# Fitting a minibinder to a mixed surface on a Turicibacter protein

A site that mixes oily, polar and charged side chains poses an awkward problem: covering the oily parts also takes water away from their polar neighbors. Here a 68-residue helical minibinder faces such a site on a conserved domain protein from Turicibacter.

Target sequence: MDDKIYYLIGLFDEVTNEQIQNIHRELSNHEVPSSSMCPHLTFGSWTNVDLNLLCHWLEEVCENQEEIQINFNHLGLFSLKVSFLAPYVSKQLIEFHDKIHERFEEYCGQMGYNYTAKSNNWVPHATLVLDEEEAVLRSLPVIAEAFVPFSGKITSLLLCEFGTFEEIKKFKLKQSMEV

Starting binder: SESEAEKLLRLLEEAVERAERGEASGEAVFFLMQEAALQIYFLGDEELFRQALRELREFRERYRNRRN

Backbone model:
């Protein structure tokens, strides 16, 4: 009996993706392999949840949710295993994450634990390098010199199933009416 | 019984095989392999993390070469 594992990621607009890709290009120019495909920010992971119920919930969460403003303003590490772009943790971002996790946290398991609201351990991030310690270490001066804080936005969420590698559903967020 | 980290690694290996056969998008497989490797790191299994990284690195190189 194989578990069904789902991941929910935030996707950025084209301008934000291009800013992230500029950093990946600098890493490539310095011969540091990096996680340049599909820039994203992970919001959650669930195991063996009823997919129809999860999708319905996420539709409800996203229906009137404005696009999430992201200010990538610092860099971070998970040990010497991951180097990443880190956003200012705004009230908007945290409230959106909390809303996503109002239901189904009992299905996050050990795998999804660090993405849960209840863990108080969620570190929002966009991975730049996930690799052996030597490669991550080499990335640090490159990303520190290339990085200038920039504003961007999350425009959609994408739910994927790990076992089948299927994109289940994309949830578009509401464009801002500000301008 | 199979640990969460061992399960993720097995699924990652299956993903590579499916992508090699053209049965899945290489981009989707690569993204999910990165997520799986990160989760194995959070689970604290150093040996399986290194194994996941080797598979991710090998897939990344083969995928890049095929897009030429």
């Amino acid at each position: 009996m194989d578990d069904k594992i789902y991941y929910l990621i935030g996707l950025f607009d084209e301008v934000t993706n291009e800013q992230i890709q500029n950093i990946h290009r600098e890493l490539s120019n310095h011969e540091v392999p990096s996680s340049s495909m599909c820039p994203h920010l992970t919001f959650g992971s669930w195991t063996n949840v009823d997919l129809n119920l999860l999708c319905h919930w996420l539709e409800e969460v996203c229906e009137n949710q404005e696009e999430i403003q992201i200010n990538f303003n610092h860099l971070g590490l998970f040990s010497l295993k991951v180097s990443f772009l880190a956003p200012y943790v705004s009230k908007q971002l945290i409230e959106f994450h909390d809303k996503i996790h109002e239901r189904f946290e009992e299905y996050c398991g050990q795998m999804g634990y660090n993405y849960t609201a209840k863990s108080n351990n969620w570190v929002p991030h966009a991975t730049l390098v996930l690799d052996e310690e030597e490669a991550v270490l080499r990335s640090l001066p490159v990303i520190a010199e290339a990085f200038v804080p920039f504003s961007g936005k999350i425009t959609s969420l994408l739910l994927c199933e790990f076992g089948t590698f299927e994109e289940i559903k994309k949830f578009k967020l509401k464009q801002s009416m500000e301008v | 019984s199979e640990s969460e980290a061992e399960k993720l690694l097995r699924l990652l290996e299956e993903a590579v095989e499916r992508a090699e056969r053209g049965e899945a998008s290489g981009e989707a497989v690569f993204f999910l392999m990165q997520e799986a490797a990160l989760q194995i790191y959070f689970l604290g299994d150093e040996e399986l993390f290194r194994q996941a990284l080797r598979e991710l690195r090998e897939f990344r190189e083969r995928y890049r070469n095929r897009r030429n």

All structures and binding outcomes here come from computation, not lab measurement. Each design makes one mutation in the baseline, the best binder so far.

## 1. Position 15

Is A to I at position 15 worth synthesizing for tighter binding?

Prediction: No, it probably binds worse. In helix 1, both side chains touch target F165, so the added bulk finds no new partner and may crowd the spot. Binder K7 also loses a contact with target D3. A15 stays.

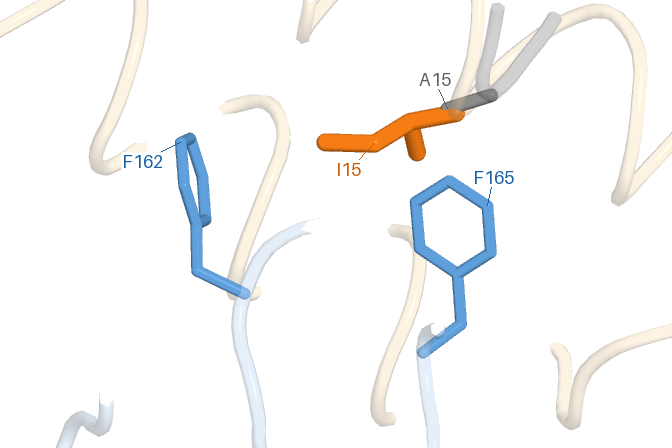
A to I at position 15 near target F162 and F165, with the old side chain gray, the new one orange and target residues blue. Each close-up shows one of several predicted models, with close polar atoms joined by dashes; a bond that most other predictions lack is treated as absent in the text.

## 2. Position 43

Which label fits L to A at position 43: beneficial, detrimental or neutral?

Prediction: Neutral. This helix 2 leucine rests against target Q110, while alanine only grazes Q110 and M111. The leucine contact seems dispensable, but the baseline stands.

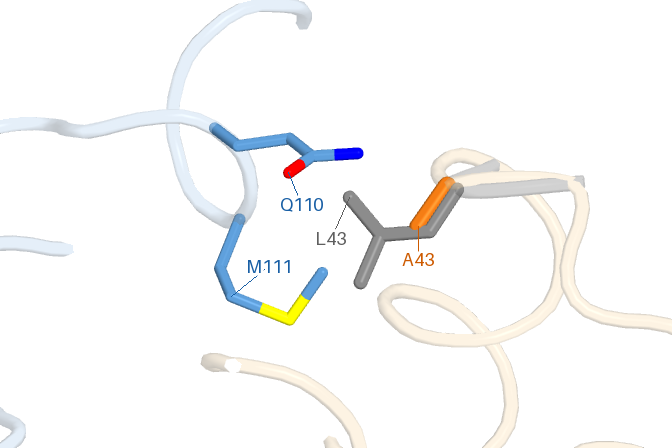
L to A at position 43, with target Q110 and M111.

## 3. Position 41

Would Y to S at position 41 disrupt binding?

Prediction: No, binding looks undisturbed. The helix 2 tyrosine lies against target F78, S79 and K81 and hydrogen-bonds to S79. Serine merely brushes K81, so those contacts apparently contribute little. Y41 remains.

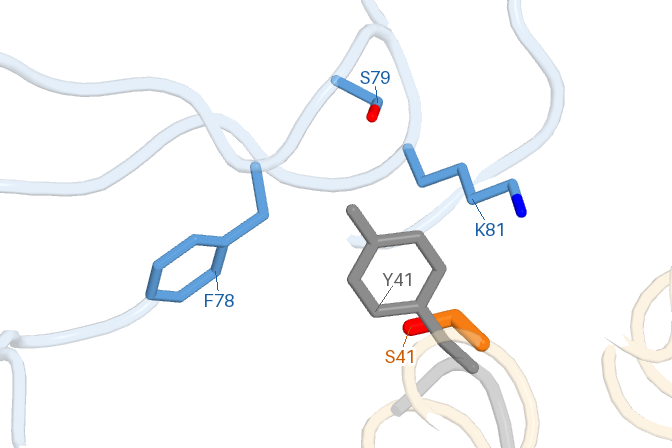
Y to S at position 41, with target F78, S79 and K81.

## 4. Position 60

Quick check on R to Y at position 60: gain, loss or wash?

Prediction: A wash. This helix 3 residue trades a salt bridge with target D131 for contact with M37, which may compensate. The baseline keeps arginine.

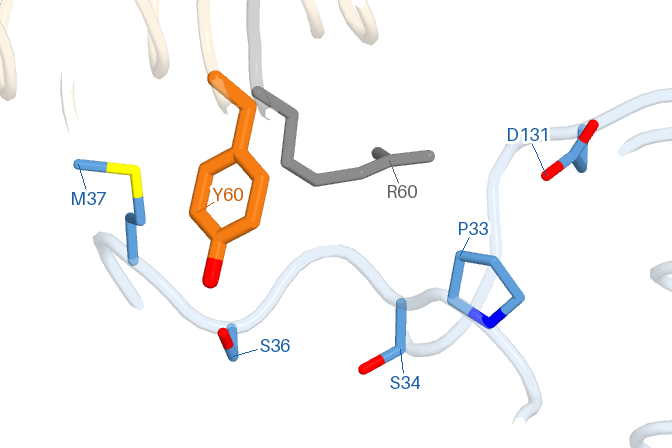
R to Y at position 60, with target residues including P33, M37 and D131.

## 5. Position 50

Is R to K at position 50 harmful or helpful?

Prediction: Neither, apparently. Both helix 3 side chains are positive, and neither makes lasting contact with the target. R50 stays.

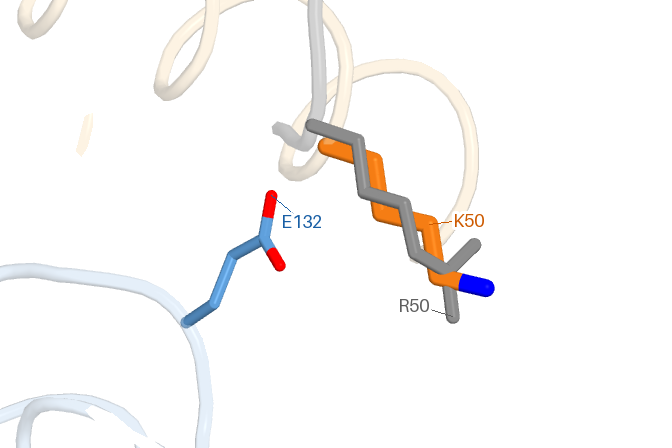
R to K at position 50, with target E132.

## 6. Position 46

Is E to D at position 46 worth making?

Prediction: Probably not; binding looks unchanged. The shorter acid still forms the salt bridge from helix 3 to target K81, so either length seems to serve. E46 is retained.

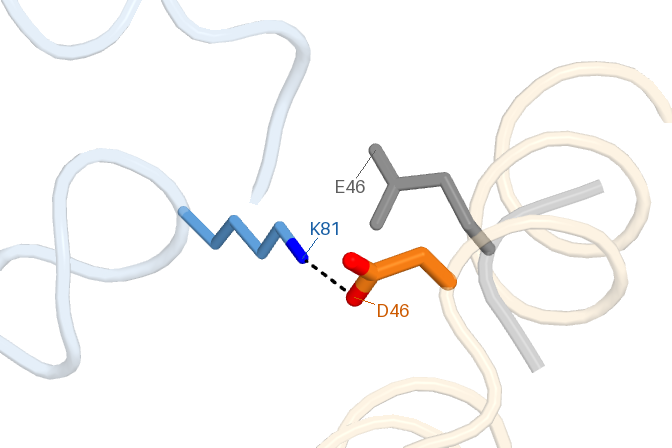
E to D at position 46, with target K81.

## 7. Position 49

Is F to K at position 49 beneficial, detrimental or neutral?

Prediction: Strongly detrimental. The helix 3 phenylalanine nestles against target K81 and L130. With lysine, no reliable bound arrangement emerges, so its contacts are unknown. A positive charge plausibly suits neither the oily leucine nor the neighboring lysine. F49 stays.

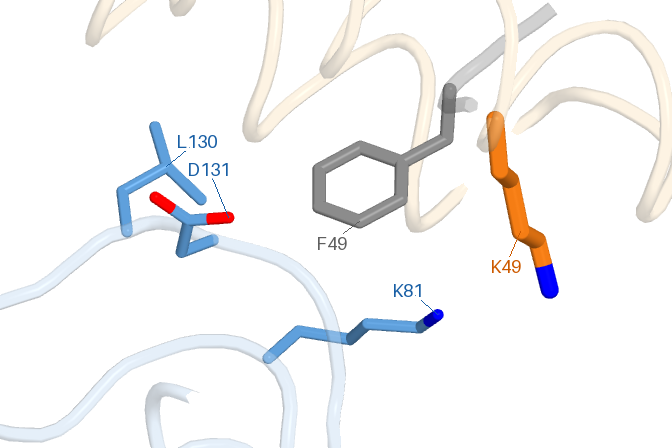
F to K at position 49, with target K81, L130 and D131.

## 8. Position 38

Would L to E at position 38 disrupt binding?

Prediction: No, it greatly enhances binding. From helix 2, leucine touches target L130. Glutamate keeps that contact and adds hydrogen bonds to target H125 and T127, probably satisfying polar groups that leucine cannot. Elsewhere, binder E4 gains hydrogen bonds to the backbone of target Q110 and M111. This design becomes the baseline.

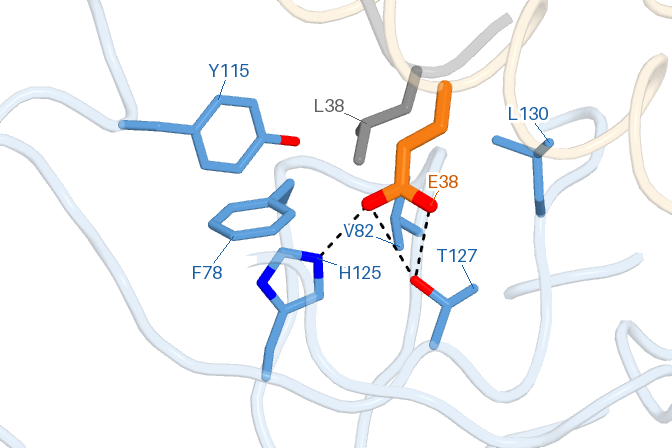
L to E at position 38, with target residues including H125, T127 and L130.

## 9. Position 4

E to K at position 4: gain, loss or wash?

Prediction: A large loss. The helix 1 glutamate hydrogen-bonds to the backbone of target Q110 and M111, whereas lysine bonds to target T47 instead. A carboxylate can accept hydrogen bonds from backbone NH groups and lysine's amine cannot, which may explain the drop. E4 stays.

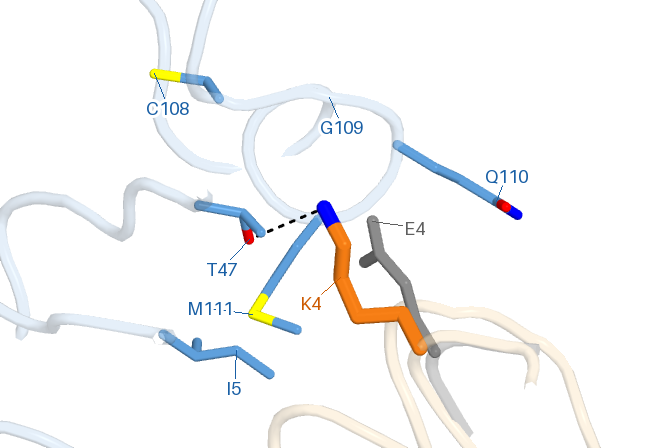
E to K at position 4, with target residues including T47, Q110 and M111.

## 10. Position 53

Is L to V at position 53 harmful or helpful?

Prediction: Helpful, apparently. In helix 3, leucine touches target L130, D131 and E132. Valine keeps the acidic neighbors but releases L130, which binder Q34 now contacts. The smaller side chain may let the helices settle differently, though the contacts give no clear cause. V53 joins E38 in the baseline.

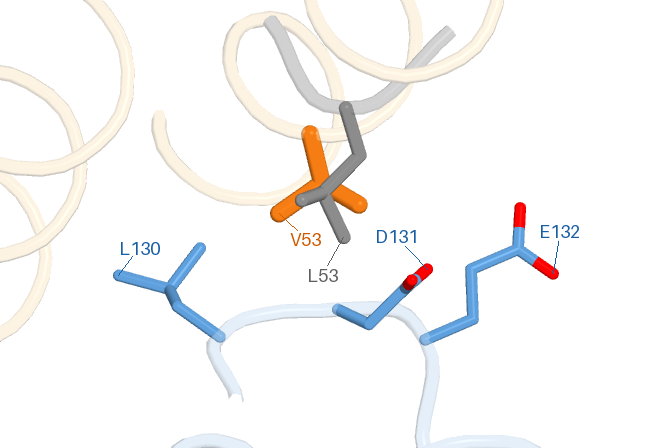
L to V at position 53, with target L130, D131 and E132.

## 11. Position 39

Does Q to N at position 39 merit synthesis?

Prediction: Yes, it likely binds more tightly. The helix 2 glutamine hydrogen-bonds to target S45 and touches Y115 and F162. Asparagine hydrogen-bonds to Y115 and lies against it and M111. The starting glutamine also had these partners, so the advantage may lie in how the shorter amide fits. N39 is carried forward.

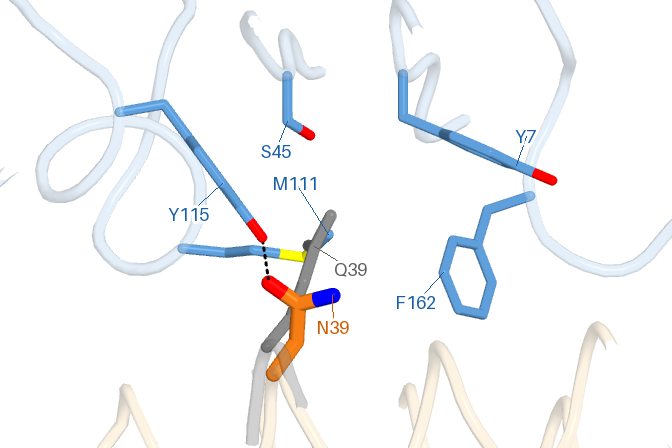
Q to N at position 39, with target residues including S45, M111 and Y115.

## 12. Position 41

Which label suits Y to H at position 41: beneficial, detrimental or neutral?

Prediction: Neutral. Histidine keeps the ring contacts with target F78 and K81 but drops the hydrogen bond to S79. As with serine, that bond seems optional. The baseline keeps Y41.

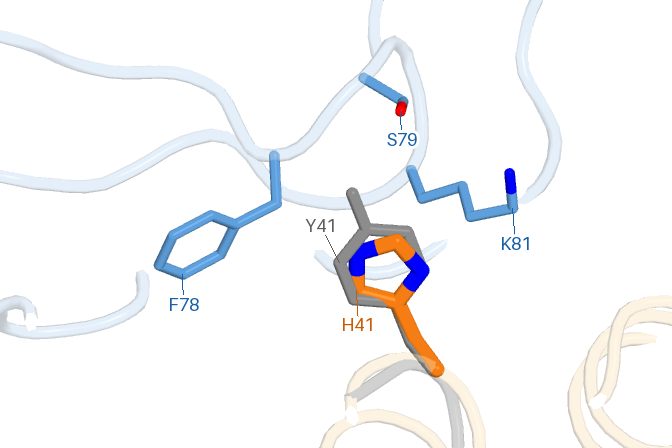
Y to H at position 41, with target F78, S79 and K81.

## 13. Position 60

Would R to V at position 60 disrupt binding?

Prediction: Yes, severely. Arginine touches target P33 and forms a salt bridge with D131, while valine makes no lasting target contact. Far away, binder E4 loses its bonds to the target backbone, suggesting a shifted pose. Tyrosine was tolerated without the salt bridge, so reach may matter more than charge, although that was on an earlier baseline. R60 stays.

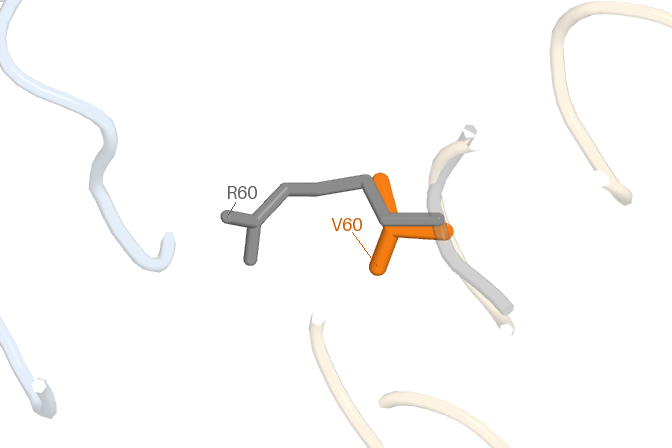
R to V at position 60, with the old binder laid onto the new pose and no target residue near enough to draw.

## 14. Position 57

Is R to T at position 57 a gain, a loss or a wash?

Prediction: A wash. Threonine still touches target E132 from helix 3 but gives up arginine's salt bridge to it. That pairing may be worth little against competition from water. R57 remains.

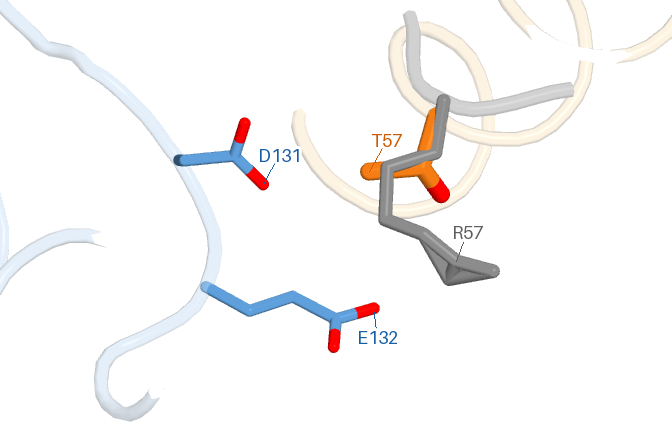
R to T at position 57, with target D131 and E132.

## 15. Position 30

Does F to Y at position 30 help or harm?

Prediction: Neither, it seems. The helix 2 phenylalanine only skims target S35. Tyrosine makes fuller contact, but its hydroxyl finds no hydrogen bond with the target. F30 stays.

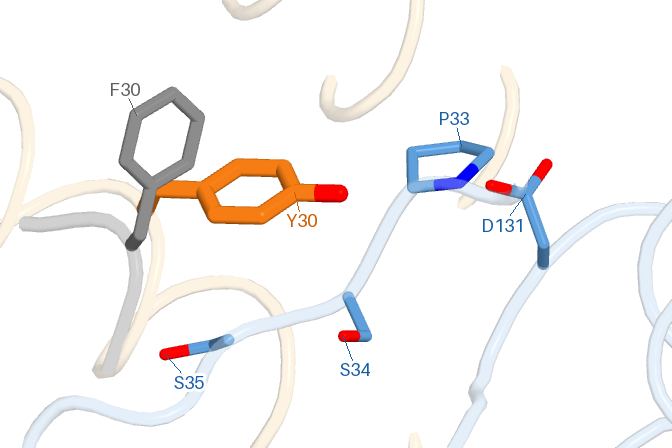
F to Y at position 30, with target P33, S34, S35 and D131.

## 16. Position 32

Is L to V at position 32 worth synthesizing?

Prediction: Yes, binding likely improves. The helix 2 leucine touches target F162, G163 and F165, while valine meets G163 and T164. Binder E35 regains contact with target Y7, and binder R10 forms a salt bridge with target D3. Less bulk may let the binder seat better against this loop. V32 is kept.

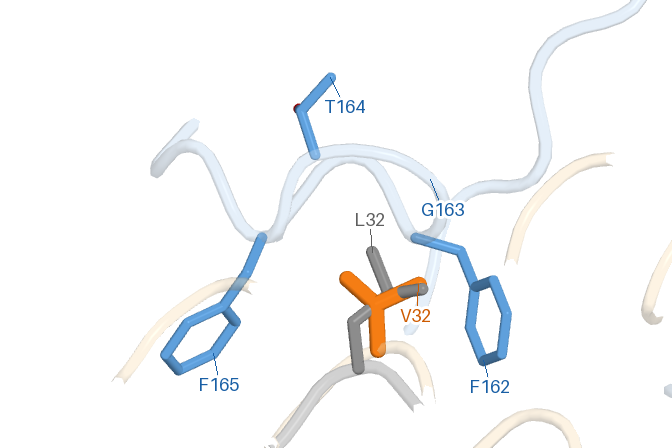
L to V at position 32, with target F162, G163, T164 and F165.

## What this target wants

The best design combines L to E at position 38, L to V at 53, Q to N at 39 and L to V at 32. It is predicted to bind far better than the start, with a confidently modelled interface.

Final binder: SESEAEKLLRLLEEAVERAERGEASGEAVFFVMQEAAENIYFLGDEELFRQAVRELREFRERYRNRRN

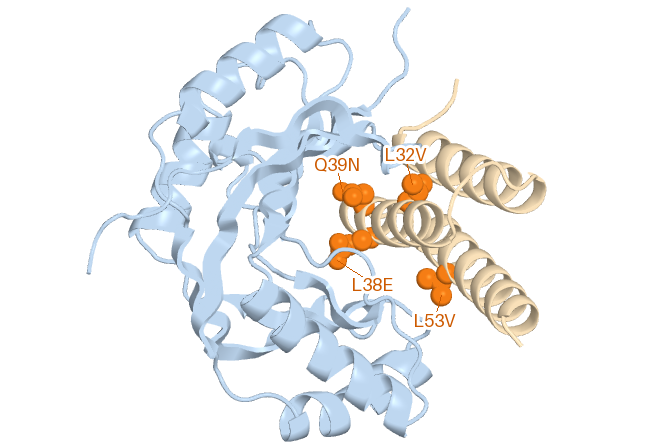
The final complex, with the target pale blue, the binder pale orange and side chains that differ from the start as orange spheres.

The predictions favor polar anchors: glutamate at binder position 38 for target H125 and T127, glutamate at 4 for the Q110 and M111 backbone, and asparagine at 39 for Y115. They also favor phenylalanine at 49 against target K81 and L130, a long side chain such as arginine at 60, and compact residues elsewhere, with valine at 32 and 53 and alanine at 15. Binder F31 and E35 sit against target Y7 and H40 in the final model, but neither is varied.

Binder positions 30, 41, 43, 46, 50 and 57 tolerate the mutations tried. The predictions argue against isoleucine at 15 and, most strongly, against lysine at 4 or 49 and valine at 60.